# Tuning a nanobody against a bacterial DUF1858 domain-containing protein

The starting design was a nanobody that lay against the helices of a bacterial DUF1858 domain-containing protein, using all three CDRs and part of its framework.

Target: MTSSGTVVHLQSKAMDRTGITREQLETMRIKDLLDAFPETAAVLYNHFGASCFGCPAVQKERLETGVLVHQADADHFYRDVMEEIQSVRTEKLD

Starting nanobody: DVQLQASGGGSVQAGGSLRLSCVASQNLSSFIGMGWYRQVPGSQRERVALIFLENINYAGSVEGRFTISRDNAKNSIYLQMNNLKPEDSAVYYCRAYLNRPYWGQGTQVTVSS

The two are predicted to dock like this:
Amino acid sequence: MTSSGTVVHLQSKAMDRTGITREQLETMRIKDLLDAFPETAAVLYNHFGASCFGCPAVQKERLETGVLVHQADADHFYRDVMEEIQSVRTEKLD
Amino acid sequence: DVQLQASGGGSVQAGGSLRLSCVASQNLSSFIGMGWYRQVPGSQRERVALIFLENINYAGSVEGRFTISRDNAKNSIYLQMNNLKPEDSAVYYCRAYLNRPYWGQGTQVTVSS
Repeated sequence: MTSSGTVVHLQSKAMDRTGITREQLETMRIKDLLDAFPETAAVLYNHFGASCFGCPAVQKERLETGVLVHQADADHFYRDVMEEIQSVRTEKLD
Repeated sequence: DVQLQASGGGSVQAGGSLRLSCVASQNLSSFIGMGWYRQVPGSQRERVALIFLENINYAGSVEGRFTISRDNAKNSIYLQMNNLKPEDSAVYYCRAYLNRPYWGQGTQVTVSS
């Protein structure tokens, strides 16, 4: 995520409530995702396998490249990542 | 069906210690990630400590004071909390990941100055 002002695919739905979109995730590097949301390591393990954690070059890859390289189901992968992030982030109550 | 039961919360004076426990309904070796989170009303849930494979991650505010551990024989994970501060007051939740995240019920920690 390069800027707080990047609102390219804003929908009037709950996507803004998570603070991160699939489009934003697709361009993140694996390392950046794990730095921001360490909990997602388990999702990467399930979809990409253990090999993605043993190679520094793999962690520099974008998520979309990882999905292709590991032959993951993109829709399920991003769903699981977004659900994991949402499960640890709770919107502030009034 | 995964169930997590957290316990060990309570009230303690600043500088004191508490140990939280979380008992899982399944063998701990089944889980890819395990951890503790905390939340005060009106704030986002905060990661306190996370175990993923052989790696442990602590929030900076608790590093050096809190220790996460596990005991496979007792099917439990623990959070040892030392040198407690009033800002550690929160509801603490244990969490585990198998094929999706599972949350335990909260246990209240209250630290008085």

Numbering runs sequentially along each chain, and residues are the binder's unless marked as the target's. Framework residues Y37 and R47 formed a hydrogen bond and a salt bridge, respectively, with target E39. I32, L50, F52 and L53 covered a largely nonpolar patch around target P38, A42 and Y45, while R95 and Y97 reached target E84. All structures and binding changes here were computed, not measured.

## 1. I56T/L98K

Predicted affinity was essentially unchanged. CDR2 position 56 had no stable partner in either form, and CDR3's L98 had only grazed target N46, so little was at stake locally. Y37 lost its hold on target E39. The starting design remained the running best.

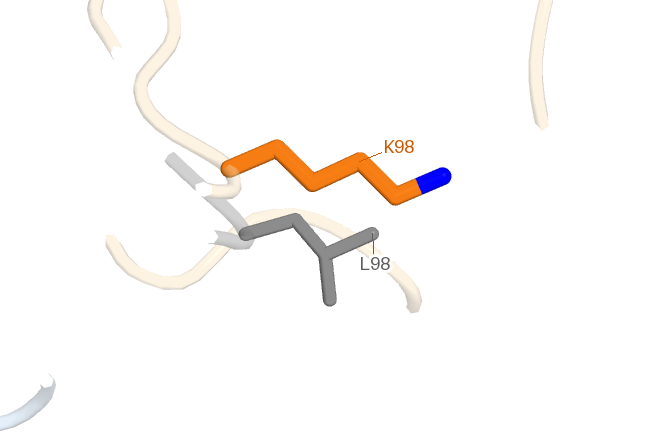
L98K, with the old side chain gray and the new one orange; target residues, blue in close-ups, are too distant to appear here. In every panel, a dashed line is a polar contact in that particular model; the text goes by what most predictions agree on, which may be fewer bonds.

## 2. L50N/Y97N

Computed binding went down sharply. L50 had rested on target P38 and E39, and Y97 on target A42, V43 and E84. The mutant could not be placed reliably; two small polar side chains probably could not replace that packing.

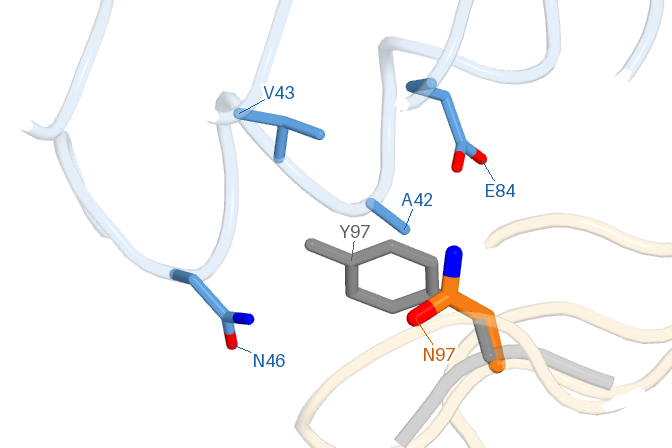
Y97N overlaid on the earlier pose, beside target A42, V43, N46 and E84.

## 3. P101N

This swap was predicted to be very damaging, leaving the binding mode uncertain. P101 in CDR3 had only brushed target E84 and S87, so its contacts did not explain the loss. Proline may have helped shape the loop.

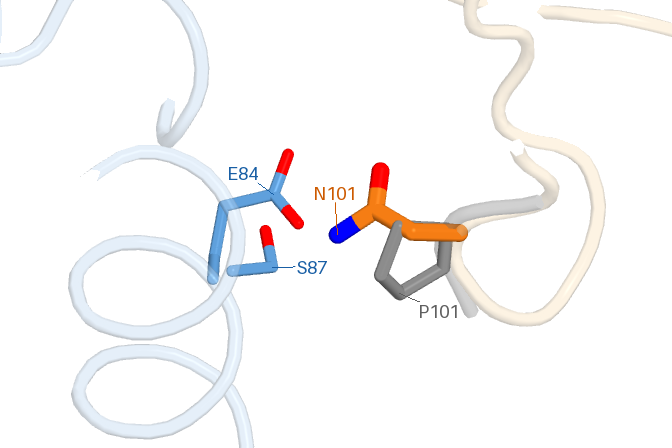
P101N overlaid on the earlier pose, near target E84 and S87.

## 4. L50I

The mutant ranked worse and had no dependable pose. Isoleucine is as nonpolar as leucine but branches nearer the backbone, which may have spoiled the fit against target P38 and E39.

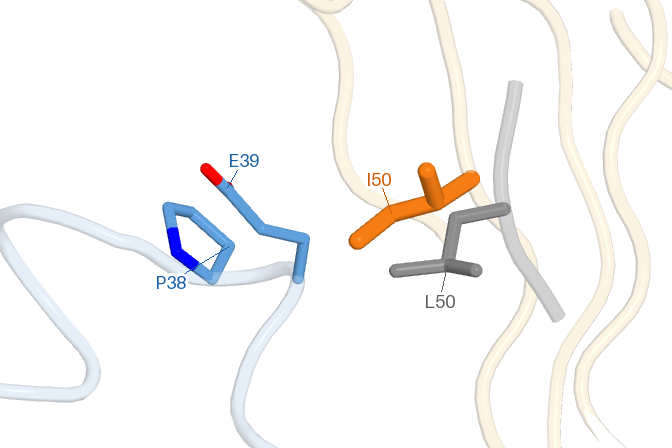
L50I beside target P38 and E39.

## 5. F52V/P101Y

Predicted affinity was lower, and the placement was doubtful. Valine probably could not span target A41, A42, Y45 and F53 as the F52 ring had, though losing proline could also account for the drop.

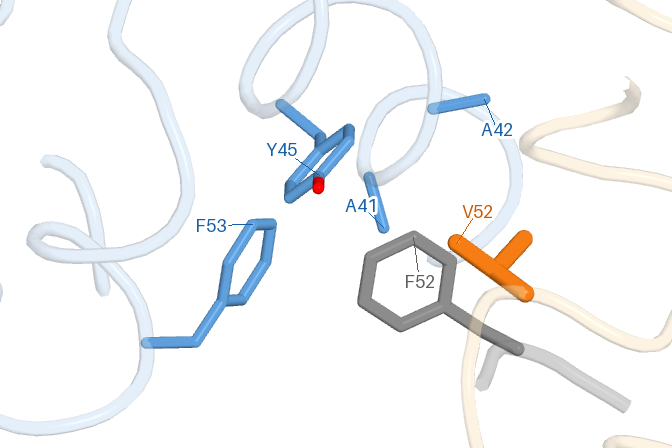
F52V facing target A41, A42, Y45 and F53.

## 6. L53Y/Y97H

The modelled interaction got weaker, with no clear docking geometry. L53 had leaned on target Y45. Histidine, smaller and more polar than Y97, may have covered target A42 and V43 poorly, but the swaps were not separated.

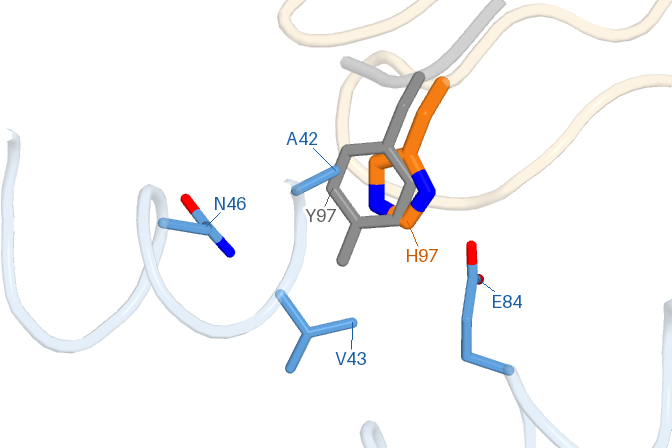
Y97H near target A42, V43, N46 and E84.

## 7. L98S

Serine was predicted to be tolerated, but brought no gain and was not kept. A glancing contact with target N46 became a backbone hydrogen bond, which needs no particular side chain.

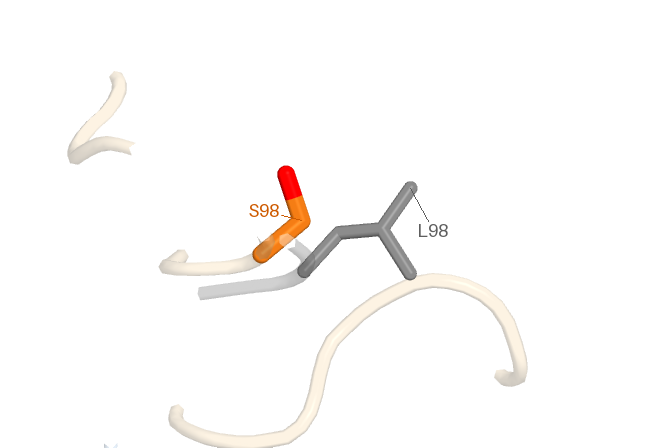
L98S, with no target residue near enough to draw.

## 8. L50F/R95P

This pair ranked far worse and gave no trustworthy pose. R95 had made a salt bridge to target E84, a hydrogen bond to target S87 and contact with target V88. Proline can supply neither polar bond and may have distorted the base of CDR3. The effect of L50F was unresolved.

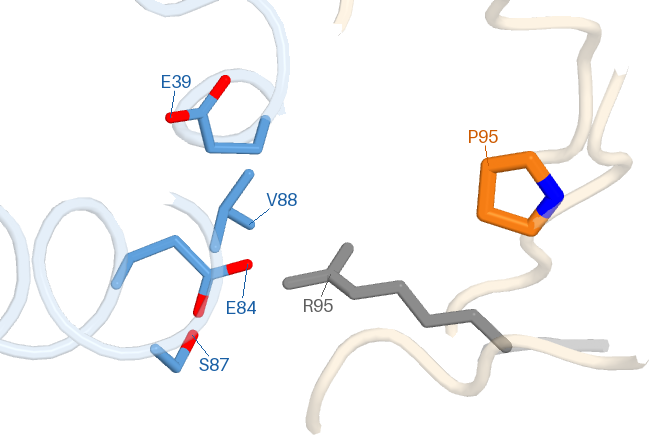
R95P among target E39, E84, S87 and V88.

## 9. Y97I

Predicted affinity was much lower, and the complex was poorly defined. Hydrophobicity alone seemed insufficient: target A42, V43 and E84 apparently suited tyrosine's long, flat shape.

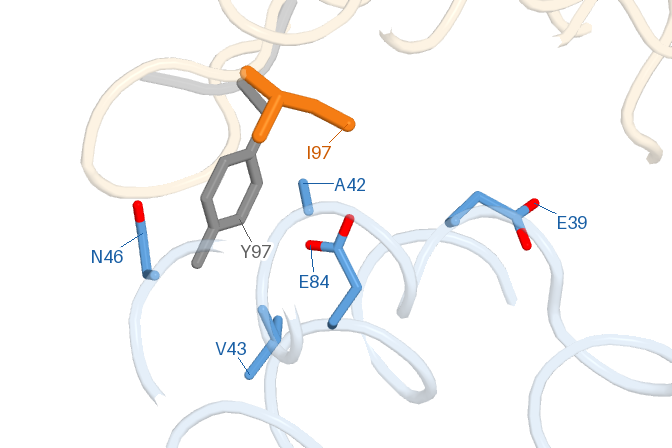
Y97I overlaid on the earlier pose, with target E39, A42, V43, N46 and E84.

## 10. L50F/R95H

Computed binding went up, making this the running best. F50 lay against target E39, and H95 hydrogen-bonded to target E84 in place of the salt bridge. P101 settled onto target E83 and S87, and W103 onto target S87, although Y37 lost its packing on target E39.

The shorter histidine may have let CDR3 sit closer. Neither swap could take sole credit, but alongside F50, histidine clearly outranked proline.

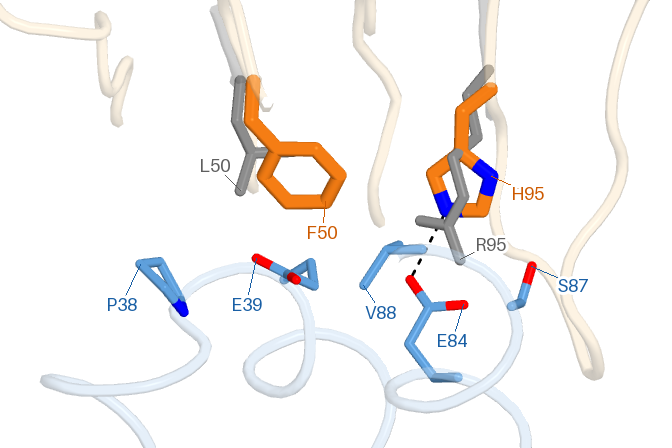
L50F and R95H with target P38, E39, E84, S87 and V88.

## 11. P101F

The modelled interaction got much weaker. Phenylalanine reached target V43, E83 and E84, but the pose shifted. Y97 left target E84 for target N46 and D80, while R45 and L98 lost hydrogen bonds to target S87 and N46, respectively. The new contacts apparently did not repay disturbing the arrangement proline had supported.

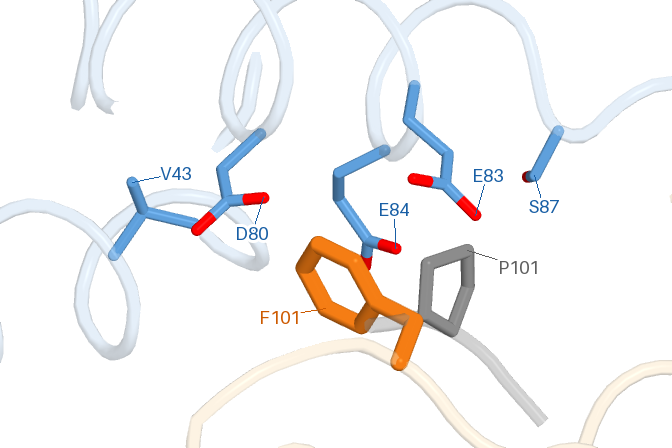
P101F beside target V43, D80, E83, E84 and S87.

## 12. I32S/H95W

Together these were predicted to be severely damaging, and no convincing pose emerged. In CDR1, I32 had touched target A42 and Y45. Tryptophan may have been too bulky where H95 bonded to target E84, though serine could have contributed.

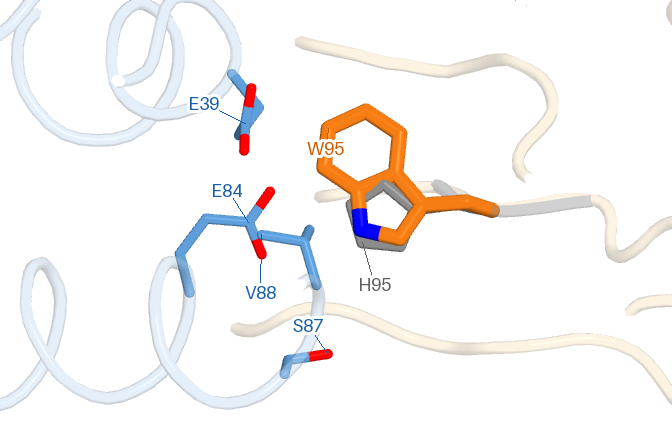
H95W overlaid on the earlier pose, near target E39, E84, S87 and V88.

## 13. Y97Q/N99H

Computed binding went down steeply. Q97 kept contact with target A42 but lost target V43 and E84, whereas position 99 only skimmed the target before and after. The missing tyrosine ring was therefore the likelier cause.

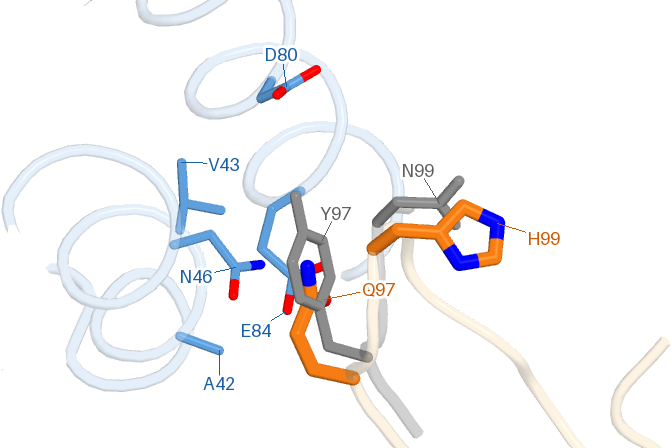
Y97Q and N99H with target A42, V43, N46, D80 and E84.

## 14. L53Y

The swap was predicted to be advantageous and joined L50F/R95H in the running best. Position 53 moved from target Y45 to target F53, pairing aromatic rings. F50 gained target P38, F52 traded target A42 and Y45 for target L34 and P38, and W103 lost its packing on target S87. The benefit may have come from this wider reseating of CDR2.

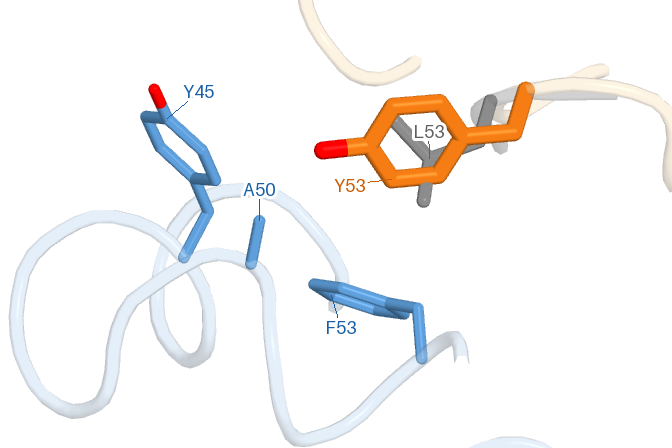
L53Y near target Y45, A50 and F53, with the old binder overlaid on the new pose.

## 15. Y97W/P101Q

The mutant ranked much worse, with an unreliable pose. Both swaps replaced CDR3 packing residues: Y97 on target A42, V43 and E84, and P101 on target E83 and S87. Either an oversized ring or a loosened loop could have been responsible.

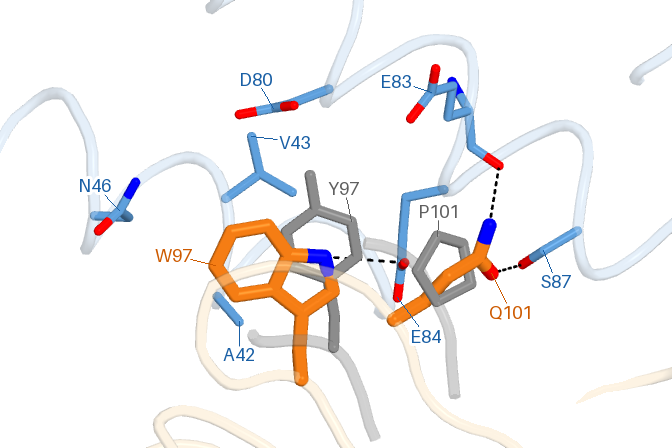
Y97W and P101Q with target A42, V43, N46, D80, E83, E84 and S87.

## 16. I32T/Y53M

Predicted affinity was higher, and both swaps entered the running best. Neither new residue held a steady contact, although I32 had covered target A41, A42 and Y45, and Y53 had met target F53. Instead, F31 gained target Y45, and Y37 and R47 closed onto target E39, while F52 and H95 shed some packing. The benefit seemed indirect, perhaps from giving neighbours room to settle.

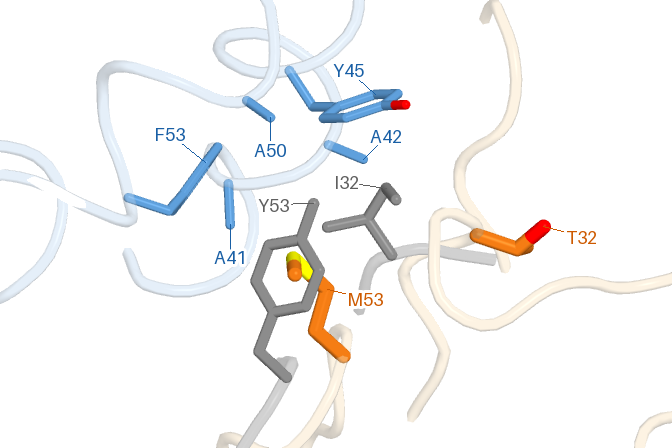
I32T and Y53M with target A41, A42, Y45, A50 and F53.

## 17. F50N/M53Y

The modelled interaction got weaker. N50 gave up the ring's contacts with target P38 and E39, and the latter also lost its Y37 hydrogen bond and R47 packing. Y53 and T32 picked up target Y45 without making up the difference. F50 had plausibly braced the cluster around that glutamate.

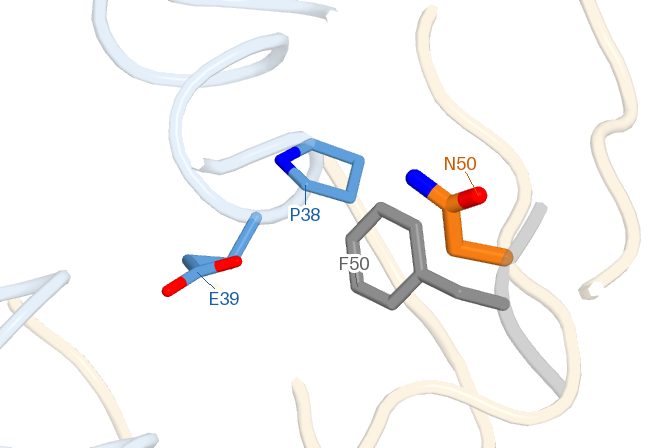
F50N beside target P38 and E39.

## 18. M53Y

This mutant ranked about the same, so M53 stayed. Neither side chain engaged the target consistently. That pointed to F50N as the cause of the loss in mutant 17, and to I32T as the likely source of the gain in mutant 16.

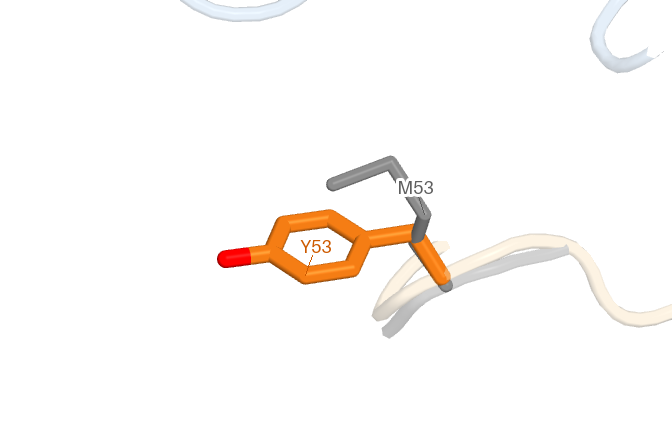
M53Y, with no target residue within drawing distance.

## The final design and what the target wants

The overall best was mutant 16, carrying I32T/L50F/L53M/R95H. It ranked far better than the start, with a confidently predicted interface.

Final nanobody: DVQLQASGGGSVQAGGSLRLSCVASQNLSSFTGMGWYRQVPGSQRERVAFIFMENINYAGSVEGRFTISRDNAKNSIYLQMNNLKPEDSAVYYCHAYLNRPYWGQGTQVTVSS

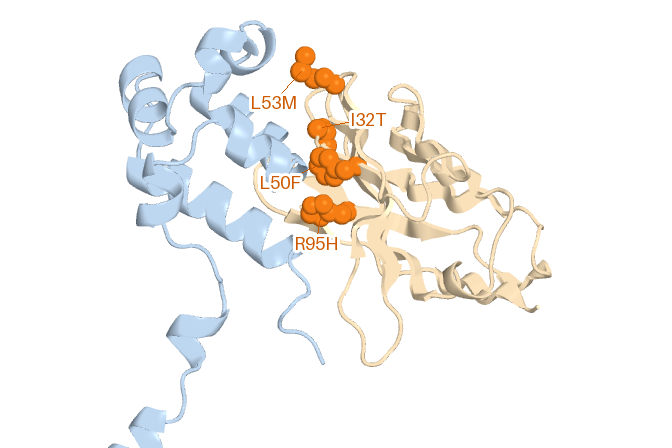
The final complex, with the target pale blue, the binder pale orange and the side chains changed from the start as orange spheres.

The predictions favored well-shaped nonpolar cover over the target's helices: F50 on target P38 and E39, F52 on target A41, A42, Y45 and F53, and Y97 on target A42, V43 and E84. Polar anchors surrounded this packing, with Y37 and R47 holding target E39, a compact H95 bonding to target E84, and R45 and W103 bonding to target S87. Proline was preferred at 101, and threonine apparently over isoleucine at 32, with F31 covering target Y45.

Positions 53, 56 and 98 allowed some variation. The predictions argued against replacing Y97 or P101, and against isoleucine or asparagine at 50. Shrinking F52 and placing proline or tryptophan at 95 also looked unfavorable, though those swaps were only tested alongside others.